The target is a bacterial 4Fe-4S His(Cys)3-ligated-type domain-containing protein.

Target sequence, possibly a single domain: MEVGERTRVWELIEACPEMEKFFAERNMYCRTCKGRENCTLRKVAYYYGLLPVEKWIEEVRNEFKRRCLKPKVVKAPSRG

Starting nanobody, numbered sequentially along the chain: QVQLQESGGGLVQAGGSLRLSCTTSGRTSGIPVVSWFRQAPGEEREFVGAITWGSDSTDYADSVKGRFTISRDNAKNTFYLQMNSLKTEDTAVYYCAALDMDIDDDDTEYDYWGQGTQVTVSS

In silico complex, binder last:
């Protein structure tokens, strides 16, 4: 998936459940923004003061590549 | 809802300074950021700068860095845009705008806008 300012938190976690841990490690619980799994990454940046937004997006992209494109999960999901 | 009203626009000579105000009223819970935009005739609206509500972190467009400063006075419910070393290219209608965390943002526009204040920089 392409990760950008318009990517919502729930979309990221749905594509790669390991990303929930990325947010948790930073105390950015999906629901701490008033239940904002619908928050875009841009709104997360503004809420937590992570400016410029592009730097935050780059961090998320790098973590997605690290956690999701180099799988550590040994259990294959069922096909379907 | 938050309501926003700009003031402080006017005519100024190139090289001069002007301070714009953005006064907020109504509900401010759930507003993470206030930003300034500008639009010259025949141009698209352009981001000028932002200040986060919780941490007062700021960011600026490259065209205004070092010349413009955003600040906040919570006692007056007001955000300021201090504009120094003004150029004729800064001539525009200036808007303040806010995002709302409670509105589903499909990432096109800010949720609340003021009516704008005209800044004209003469040579």
């Amino acid at each position: 998936m392409e990760v950008g300012e318009r990517t919502r938190v729930w979309e990221l976690i749905e594509a790669c459940p390991e990303m929930e841990k990325f947010f948790a490690e930073r105390n950015m619980y999906c629901r701490t923004c008033k239940g904002r799994e619908n928050c875009t990454l841009r709104k997360v940046a503004y809420y937590y003061g992570l400016l410029p937004v592009e730097k935050w997006i780059e961090e998320v992209r790098n973590e997605f590549k690290r956690r999701c494109l180099k799988p550590k999960v040994v259990k294959a999901p069922s096909r379907g | 809802q938050v309501q926003l009203q700009e003031s402080g626009g006017g005519l100024v000579q190139a090289g001069g300074s002007l301070r714009l105000s953005c006064t907020t009223s109504g509900r401010t819970s759930g507003i993470p950021v206030v930003s300034w935009f500008r639009q010259a005739p025949g141009e698209e609206r352009e981001f000028v700068g932002a200040i986060t509500w919780g941490s007062d972190s700021t960011d600026y467009a490259d065209s205004v860095k070092g010349r413009f400063t955003i600040s906040r006075d919570n006692a007056k419910n007001t955000f300021y845009l201090q504009m120094n070393s003004l150029k004729t290219e800064d001539t525009a209608v200036y808007y303040c705008a806010a995002l709302d965390m409670d509105i589903d943002d499909d990432d096109t526009e800010y949720d609340y806008w003021g009516q704008g204040t005209q800044v004209t920089v003469s040579s």

Every structure here is computed, and each effect on binding comes from a calculated assessment of the interface rather than a measurement.

## Trial 1: Thr108Asp

Replacing Thr108 in the binder's CDR3 with aspartate reduces predicted binding, so the starting design remains the incumbent. The threonine only grazes target Arg6. A carboxylate near that arginine might seem attractive, but the variant has no reliable pose, and the faint original contact does not explain the loss.

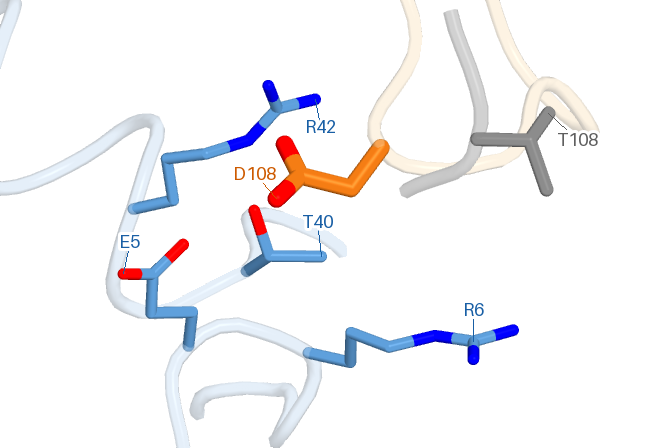
Thr108Asp is laid onto the incumbent's pose near target Glu5, Arg6, Thr40 and Arg42, with the old side chain gray, the new one orange and target residues blue. The close-ups each come from a single predicted structure, whose polar contacts are dashed; only those that persist from model to model count as bonds in the text.

## Trial 2: Pro32Trp

With Pro32Trp in CDR1, the design ranks far worse. The incumbent's proline rests against target Tyr46 and Tyr47, neighbouring aromatic residues on a helix. Tryptophan could in principle stack with them, yet the variant cannot be placed with confidence. A plausible inference is that its broad, rigid ring needs more room than this site offers.

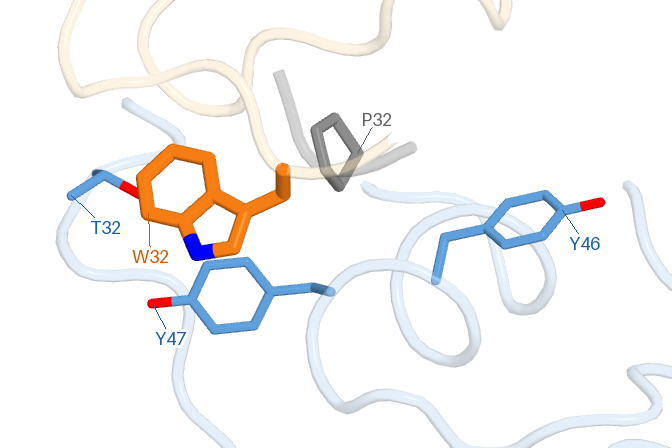
Pro32Trp is shown with target Thr32, Tyr46 and Tyr47.

## Trial 3: Met101Thr and Asp105Trp

Met101Thr and Asp105Trp, both in CDR3, together make the modelled interaction much weaker. In the incumbent, Met101 lies against target Cys33, Lys43 and Tyr47. Binder Asp105 forms a salt bridge with target Arg42, contacts Lys43 and hydrogen-bonds through its backbone to Arg8.

The variant yields no dependable pose. Threonine probably lacks methionine's reach, and tryptophan cannot supply the charge for a salt bridge, but the two effects cannot be separated here.

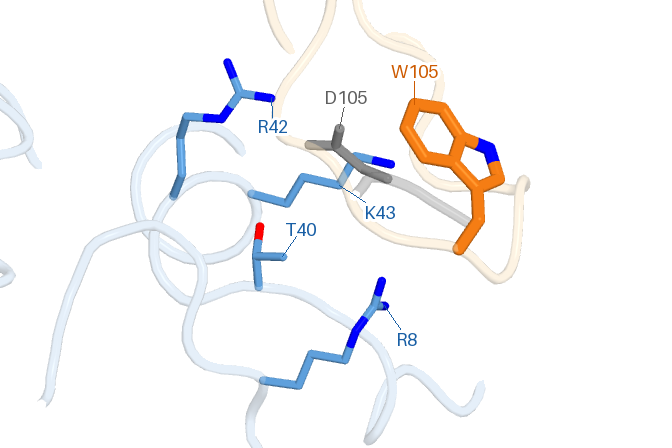
Asp105Trp is overlaid on the incumbent's pose beside target Arg8, Thr40, Arg42 and Lys43.

## Trial 4: Asp102Glu

Predicted binding is essentially unchanged by Asp102Glu in CDR3. The aspartate brushes target Lys34, and the glutamate makes similarly faint contact with target Lys34 and Thr32. Keeping the charge while adding a methylene appears to be tolerated, but it creates no firm interaction. The incumbent keeps Asp102.

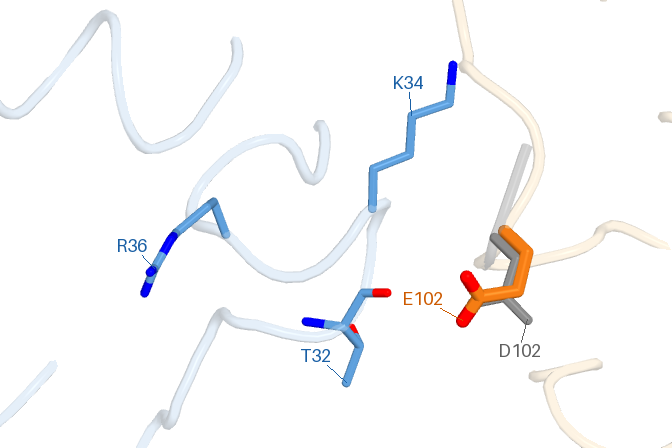
Asp102Glu appears alongside target Thr32, Lys34 and Arg36.

## Trial 5: Asp107Pro

The CDR3 replacement Asp107Pro is inferior by the score. Binder Asp107 has only marginal contact with target Arg6 and Arg42, and the proline variant's placement is uncertain. Proline removes a negative charge near these arginines, restricts the backbone and eliminates an amide hydrogen. Any of these could matter, and the contacts do not distinguish among them.

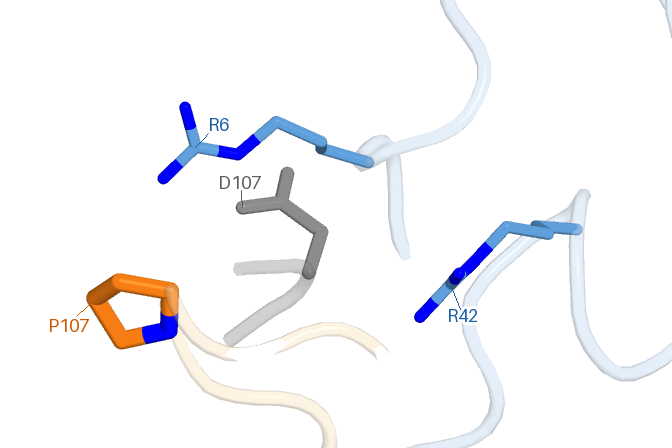
Asp107Pro is superimposed on the incumbent's pose with target Arg6 and Arg42.

## Trial 6: Asp106Gly and Asp107Pro

Combining Asp106Gly with Asp107Pro gives weaker predicted binding than the incumbent. The backbone of binder Asp106 originally hydrogen-bonds to target Arg6, while Asp107 sits at the fringe of target Arg6 and Arg42. Glycine could still make a backbone bond, but no trustworthy pose shows whether it does. Since the proline ranks worse alone too, adding a flexible neighbour evidently fails to rescue it.

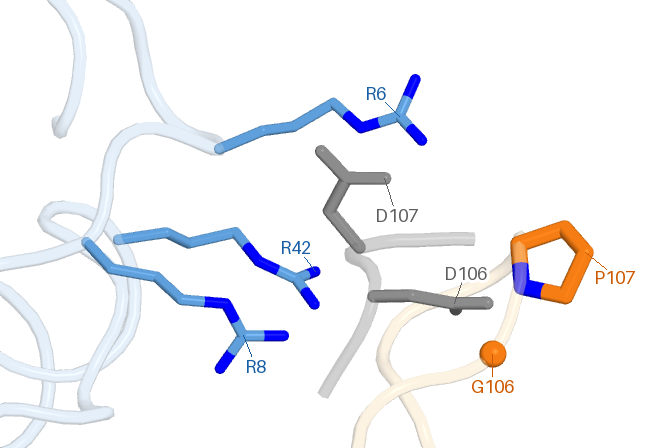
Asp106Gly and Asp107Pro are laid onto the incumbent's pose near target Arg6, Arg8 and Arg42.

## Trial 7: Ser55Leu and Thr58Ile

In CDR2, the pair Ser55Leu and Thr58Ile greatly reduces predicted binding. Binder Ser55 scarcely reaches target Gly49, and binder Thr58 only skims target Leu51. Both replacements exchange a small hydroxyl-bearing side chain for a larger hydrocarbon, and the model no longer settles on a binding arrangement. Such light contacts do not account for so large a loss, although crowding or an altered loop shape is possible.

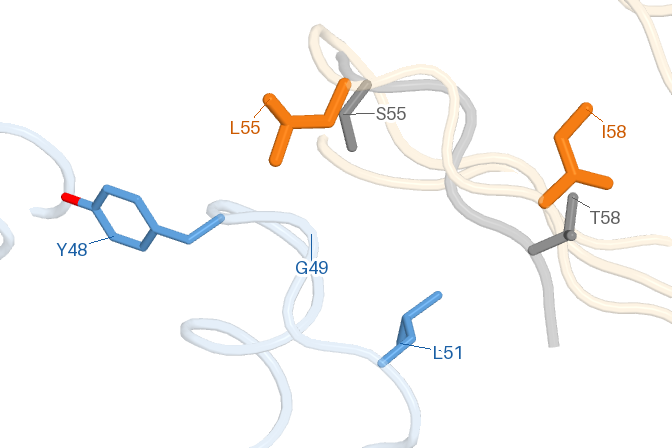
Ser55Leu and Thr58Ile are shown with target Tyr48, Gly49 and Leu51.

## Trial 8: Pro32Ala and Met101Gly

A variant carrying Pro32Ala in CDR1 and Met101Gly in CDR3 ranks worse. Both original residues lean on target Tyr47, with the proline also meeting Tyr46 and the methionine meeting Cys33 and Lys43. Shrinking them presumably takes away nonpolar surface that covers this part of the target. The variant has no reliable pose, and neither replacement can be blamed individually.

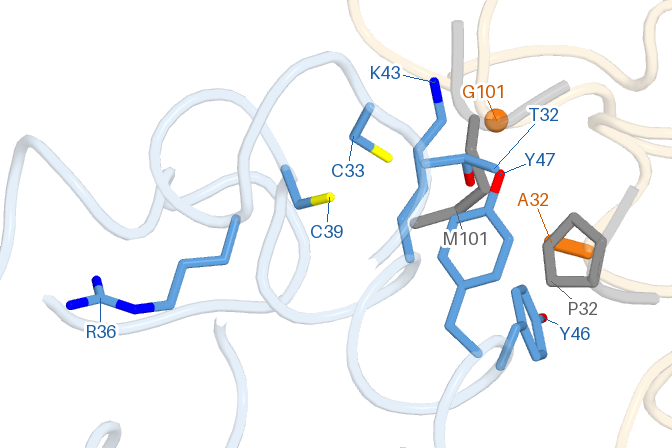
Pro32Ala and Met101Gly are drawn among target residues including Cys33, Lys43, Tyr46 and Tyr47.

## Trial 9: Met101Glu

Met101Glu on its own makes predicted binding much weaker. Methionine offers a flexible, uncharged chain to target Cys33, Lys43 and Tyr47. Glutamate has comparable reach and might be expected to pair with the lysine, but no convincing complex emerges. The likely difficulty is the cost of stripping water from a carboxylate at a site suited to nonpolar packing.

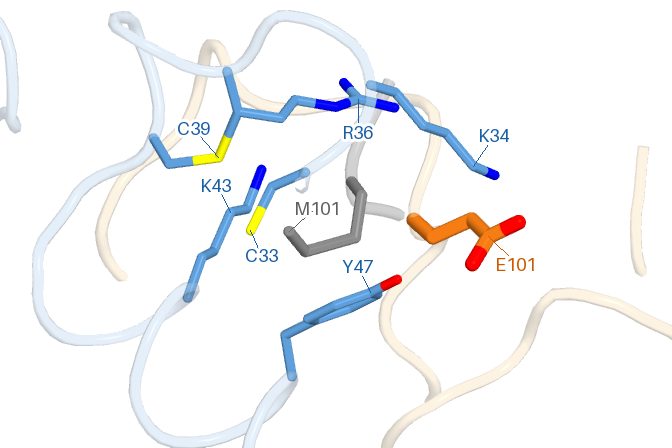
Met101Glu is overlaid on the incumbent's pose among target Cys33, Lys34, Arg36, Cys39, Lys43 and Tyr47.

## Trial 10: Thr58Met and Asp102Arg

The modelled interaction gets weaker with Thr58Met in CDR2 and Asp102Arg in CDR3. The original residues make glancing contact with target Leu51 and Lys34, respectively, and the new contacts cannot be assigned with confidence. Arginine may be repelled by the lysine, which would fit the tolerance of glutamate at binder position 102. The longer side chain at position 58 could equally be responsible.

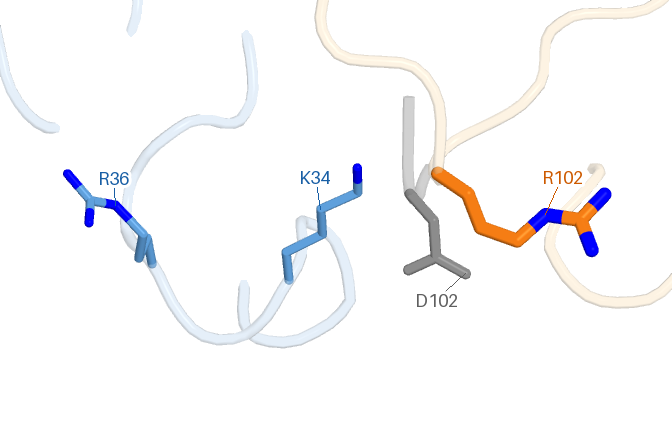
Asp102Arg is shown beside target Lys34 and Arg36.

## Trial 11: Gly30Ser and Ser57Thr

Gly30Ser in CDR1 and Ser57Thr in CDR2 leave the ranking about the same. Binder position 30 has no persistent target contact with either side chain. Binder Ser57 sits against target Gly49 and Leu51 and hydrogen-bonds to the Gly49 backbone, whereas threonine retains the packing without that bond. This suggests that the bond is dispensable when the packing survives. Neither replacement is carried forward.

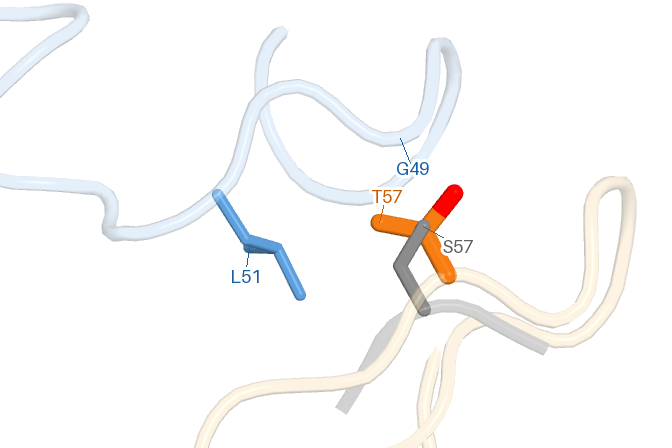
Ser57Thr appears with target Gly49 and Leu51.

## Trial 12: Asp104Tyr

Asp104Tyr in CDR3 is far inferior by the score. In the incumbent, still the starting design, Asp104 forms a salt bridge with target Arg8. Tyrosine removes the charge and introduces a bulky ring, and the variant's pose is unresolved. The loss may reflect the missing ion pair in this setting, a poor fit for the ring, or both.

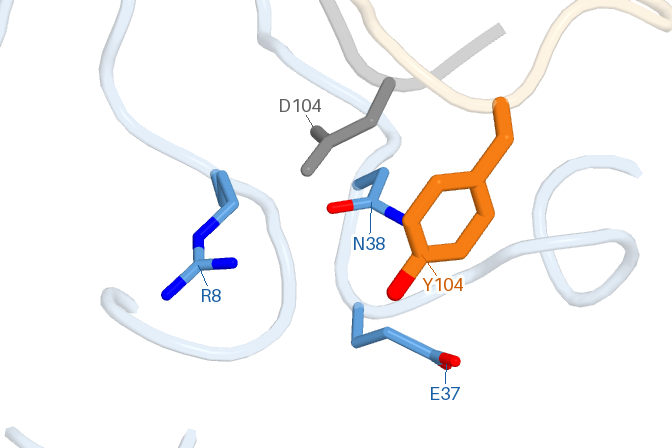
Asp104Tyr is drawn with target Arg8, Glu37 and Asn38.

## Trial 13: Pro32Leu

Pro32Leu in CDR1 greatly improves predicted binding, and the variant becomes the incumbent. Where proline meets target Tyr46 and Tyr47, leucine lies against Lys43 and Tyr47. Its branched hydrocarbon probably suits the tyrosine ring and the lysine's aliphatic stem, reaching farther than proline or alanine without tryptophan's bulk.

Contacts also shift in CDR3. Binder Met101 trades its packing against target Lys43 for a backbone hydrogen bond to that residue. Target Arg6 gains a salt bridge with binder Asp105 and a hydrogen bond to the backbone of binder Thr108. Some of the benefit may therefore come from how the neighbouring loop settles.

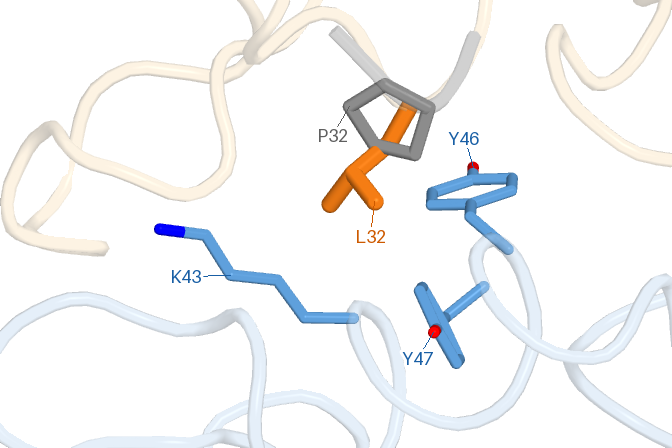
Pro32Leu is shown with target Lys43, Tyr46 and Tyr47.

## Trial 14: Gly54Arg and Ile103Leu

Adding Gly54Arg in CDR2 and Ile103Leu in CDR3 makes the modelled interaction stronger, and both join Leu32 in the incumbent. Binder Gly54 has no lasting target contact, whereas arginine rests on target Tyr47 and hydrogen-bonds to its backbone. A long chain ending in hydrogen-bond donors is well suited to that combination.

Binder position 103 keeps its backbone bond to target Lys43. Elsewhere, the backbone of binder Asp102 gains a hydrogen bond to target Asn38, while binder Glu109 loses a salt bridge with target Arg6. The arginine has the more visible new contacts, but neither replacement is tested alone, so the gain belongs to the pair.

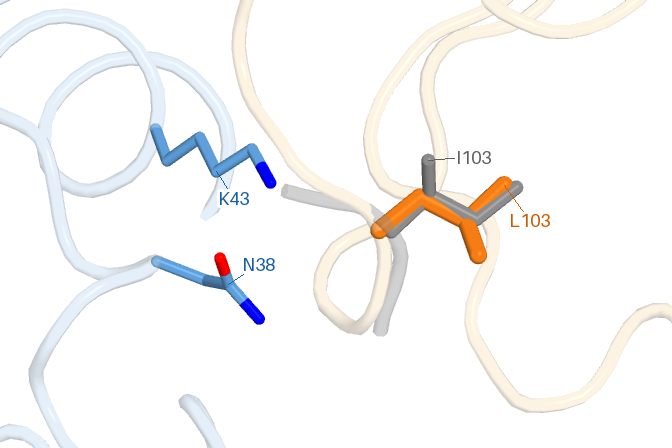
Ile103Leu appears beside target Asn38 and Lys43.

## Trial 15: Thr52Val

With Thr52Val in CDR2, predicted binding is reduced, and the incumbent keeps threonine. Valine preserves the contacts with target Tyr46 and Leu51 and adds one with Gly49. However, binder Ser57 loses both its packing against target Gly49 and Leu51 and its bond to the Gly49 backbone. Because valine is nearly the same shape as threonine, the inference is that the hydroxyl helps hold CDR2 where Ser57 can reach the target.

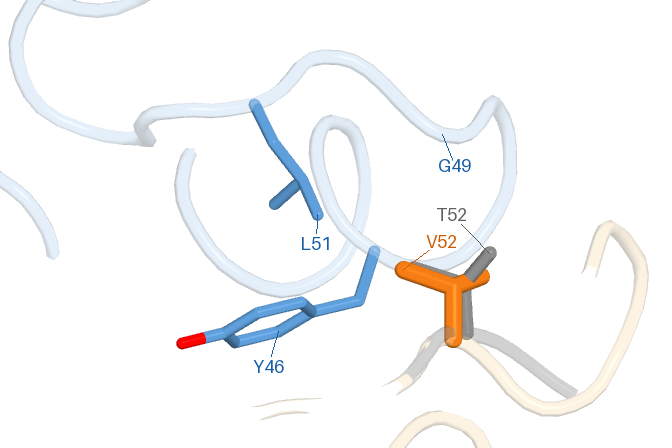
Thr52Val is drawn with target Tyr46, Gly49 and Leu51.

## Trial 16: Asp104Pro

Asp104Pro in CDR3 ranks about level with the incumbent and is not adopted. By this stage, Asp104 no longer forms its salt bridge with target Arg8 and only brushes target Asn38 and Lys43, as does the proline. There may simply be little left to lose. The contrast with Asp104Tyr could arise from the different side chain, the changed interface, or both.

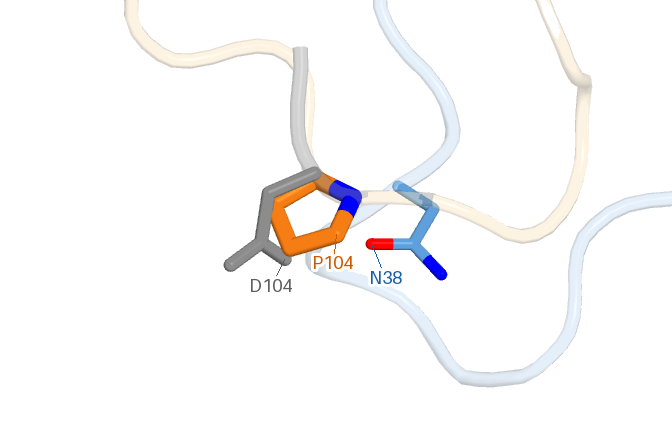
Asp104Pro is shown next to target Asn38.

## Trial 17: Val34Ile

Val34Ile in CDR1 has no appreciable effect on predicted binding. Neither side chain makes sustained contact with the target, so this conservative enlargement appears to offer the interface nothing. The incumbent retains Val34.

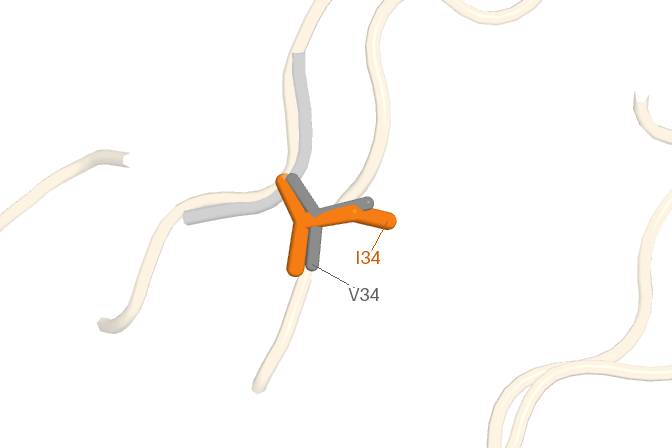
Val34Ile is shown with no target residue near enough to be drawn.

## The resulting design

The best design overall carries Pro32Leu, Gly54Arg and Ile103Leu. It ranks far better than the starting nanobody, and its interface is predicted with moderate confidence.

Final sequence: QVQLQESGGGLVQAGGSLRLSCTTSGRTSGILVVSWFRQAPGEEREFVGAITWRSDSTDYADSVKGRFTISRDNAKNTFYLQMNSLKTEDTAVYYCAALDMDLDDDDTEYDYWGQGTQVTVSS

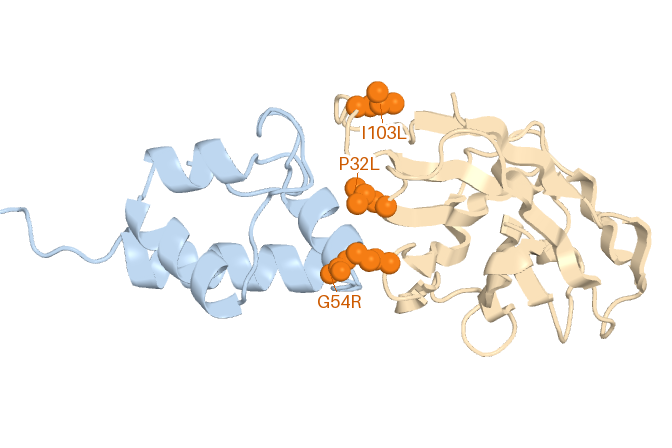
The whole final complex shows the target in pale blue and the binder in pale orange, with the side chains from Pro32Leu, Gly54Arg and Ile103Leu as orange spheres.

## What the predictions favor

The modelled interface centres on the target helix bearing Arg42, Lys43, Tyr46 and Tyr47. Against it, the predictions favor medium-sized nonpolar side chains: leucine at binder position 32, the clearest individual gain, and methionine at 101. Binder Val33, Leu99 and Tyr110 also engage target Tyr46, though they remain untested. Arg54 and Leu103 are favored as a pair. In CDR2, the predictions prefer threonine at 52 and accept serine or threonine at 57, against target Gly49 and Leu51.

In CDR3, the favored design keeps acidic Asp105 paired with target Arg6 and Arg42, and presents the backbone of binder residues 100, 101 and 103 to target Lys43. Loop shape is therefore likely to matter alongside charge.

The predictions disfavor tryptophan at binder position 32, valine at 52, proline at 107 and, at least in the starting design, tyrosine at 104. Larger hydrophobic residues at 55, 58 and 105 and arginine at 102 warrant caution, although that evidence comes only from paired replacements. A nearby positive charge on the target is not enough reason to add an acid, since both Met101Glu and Thr108Asp weaken predicted binding.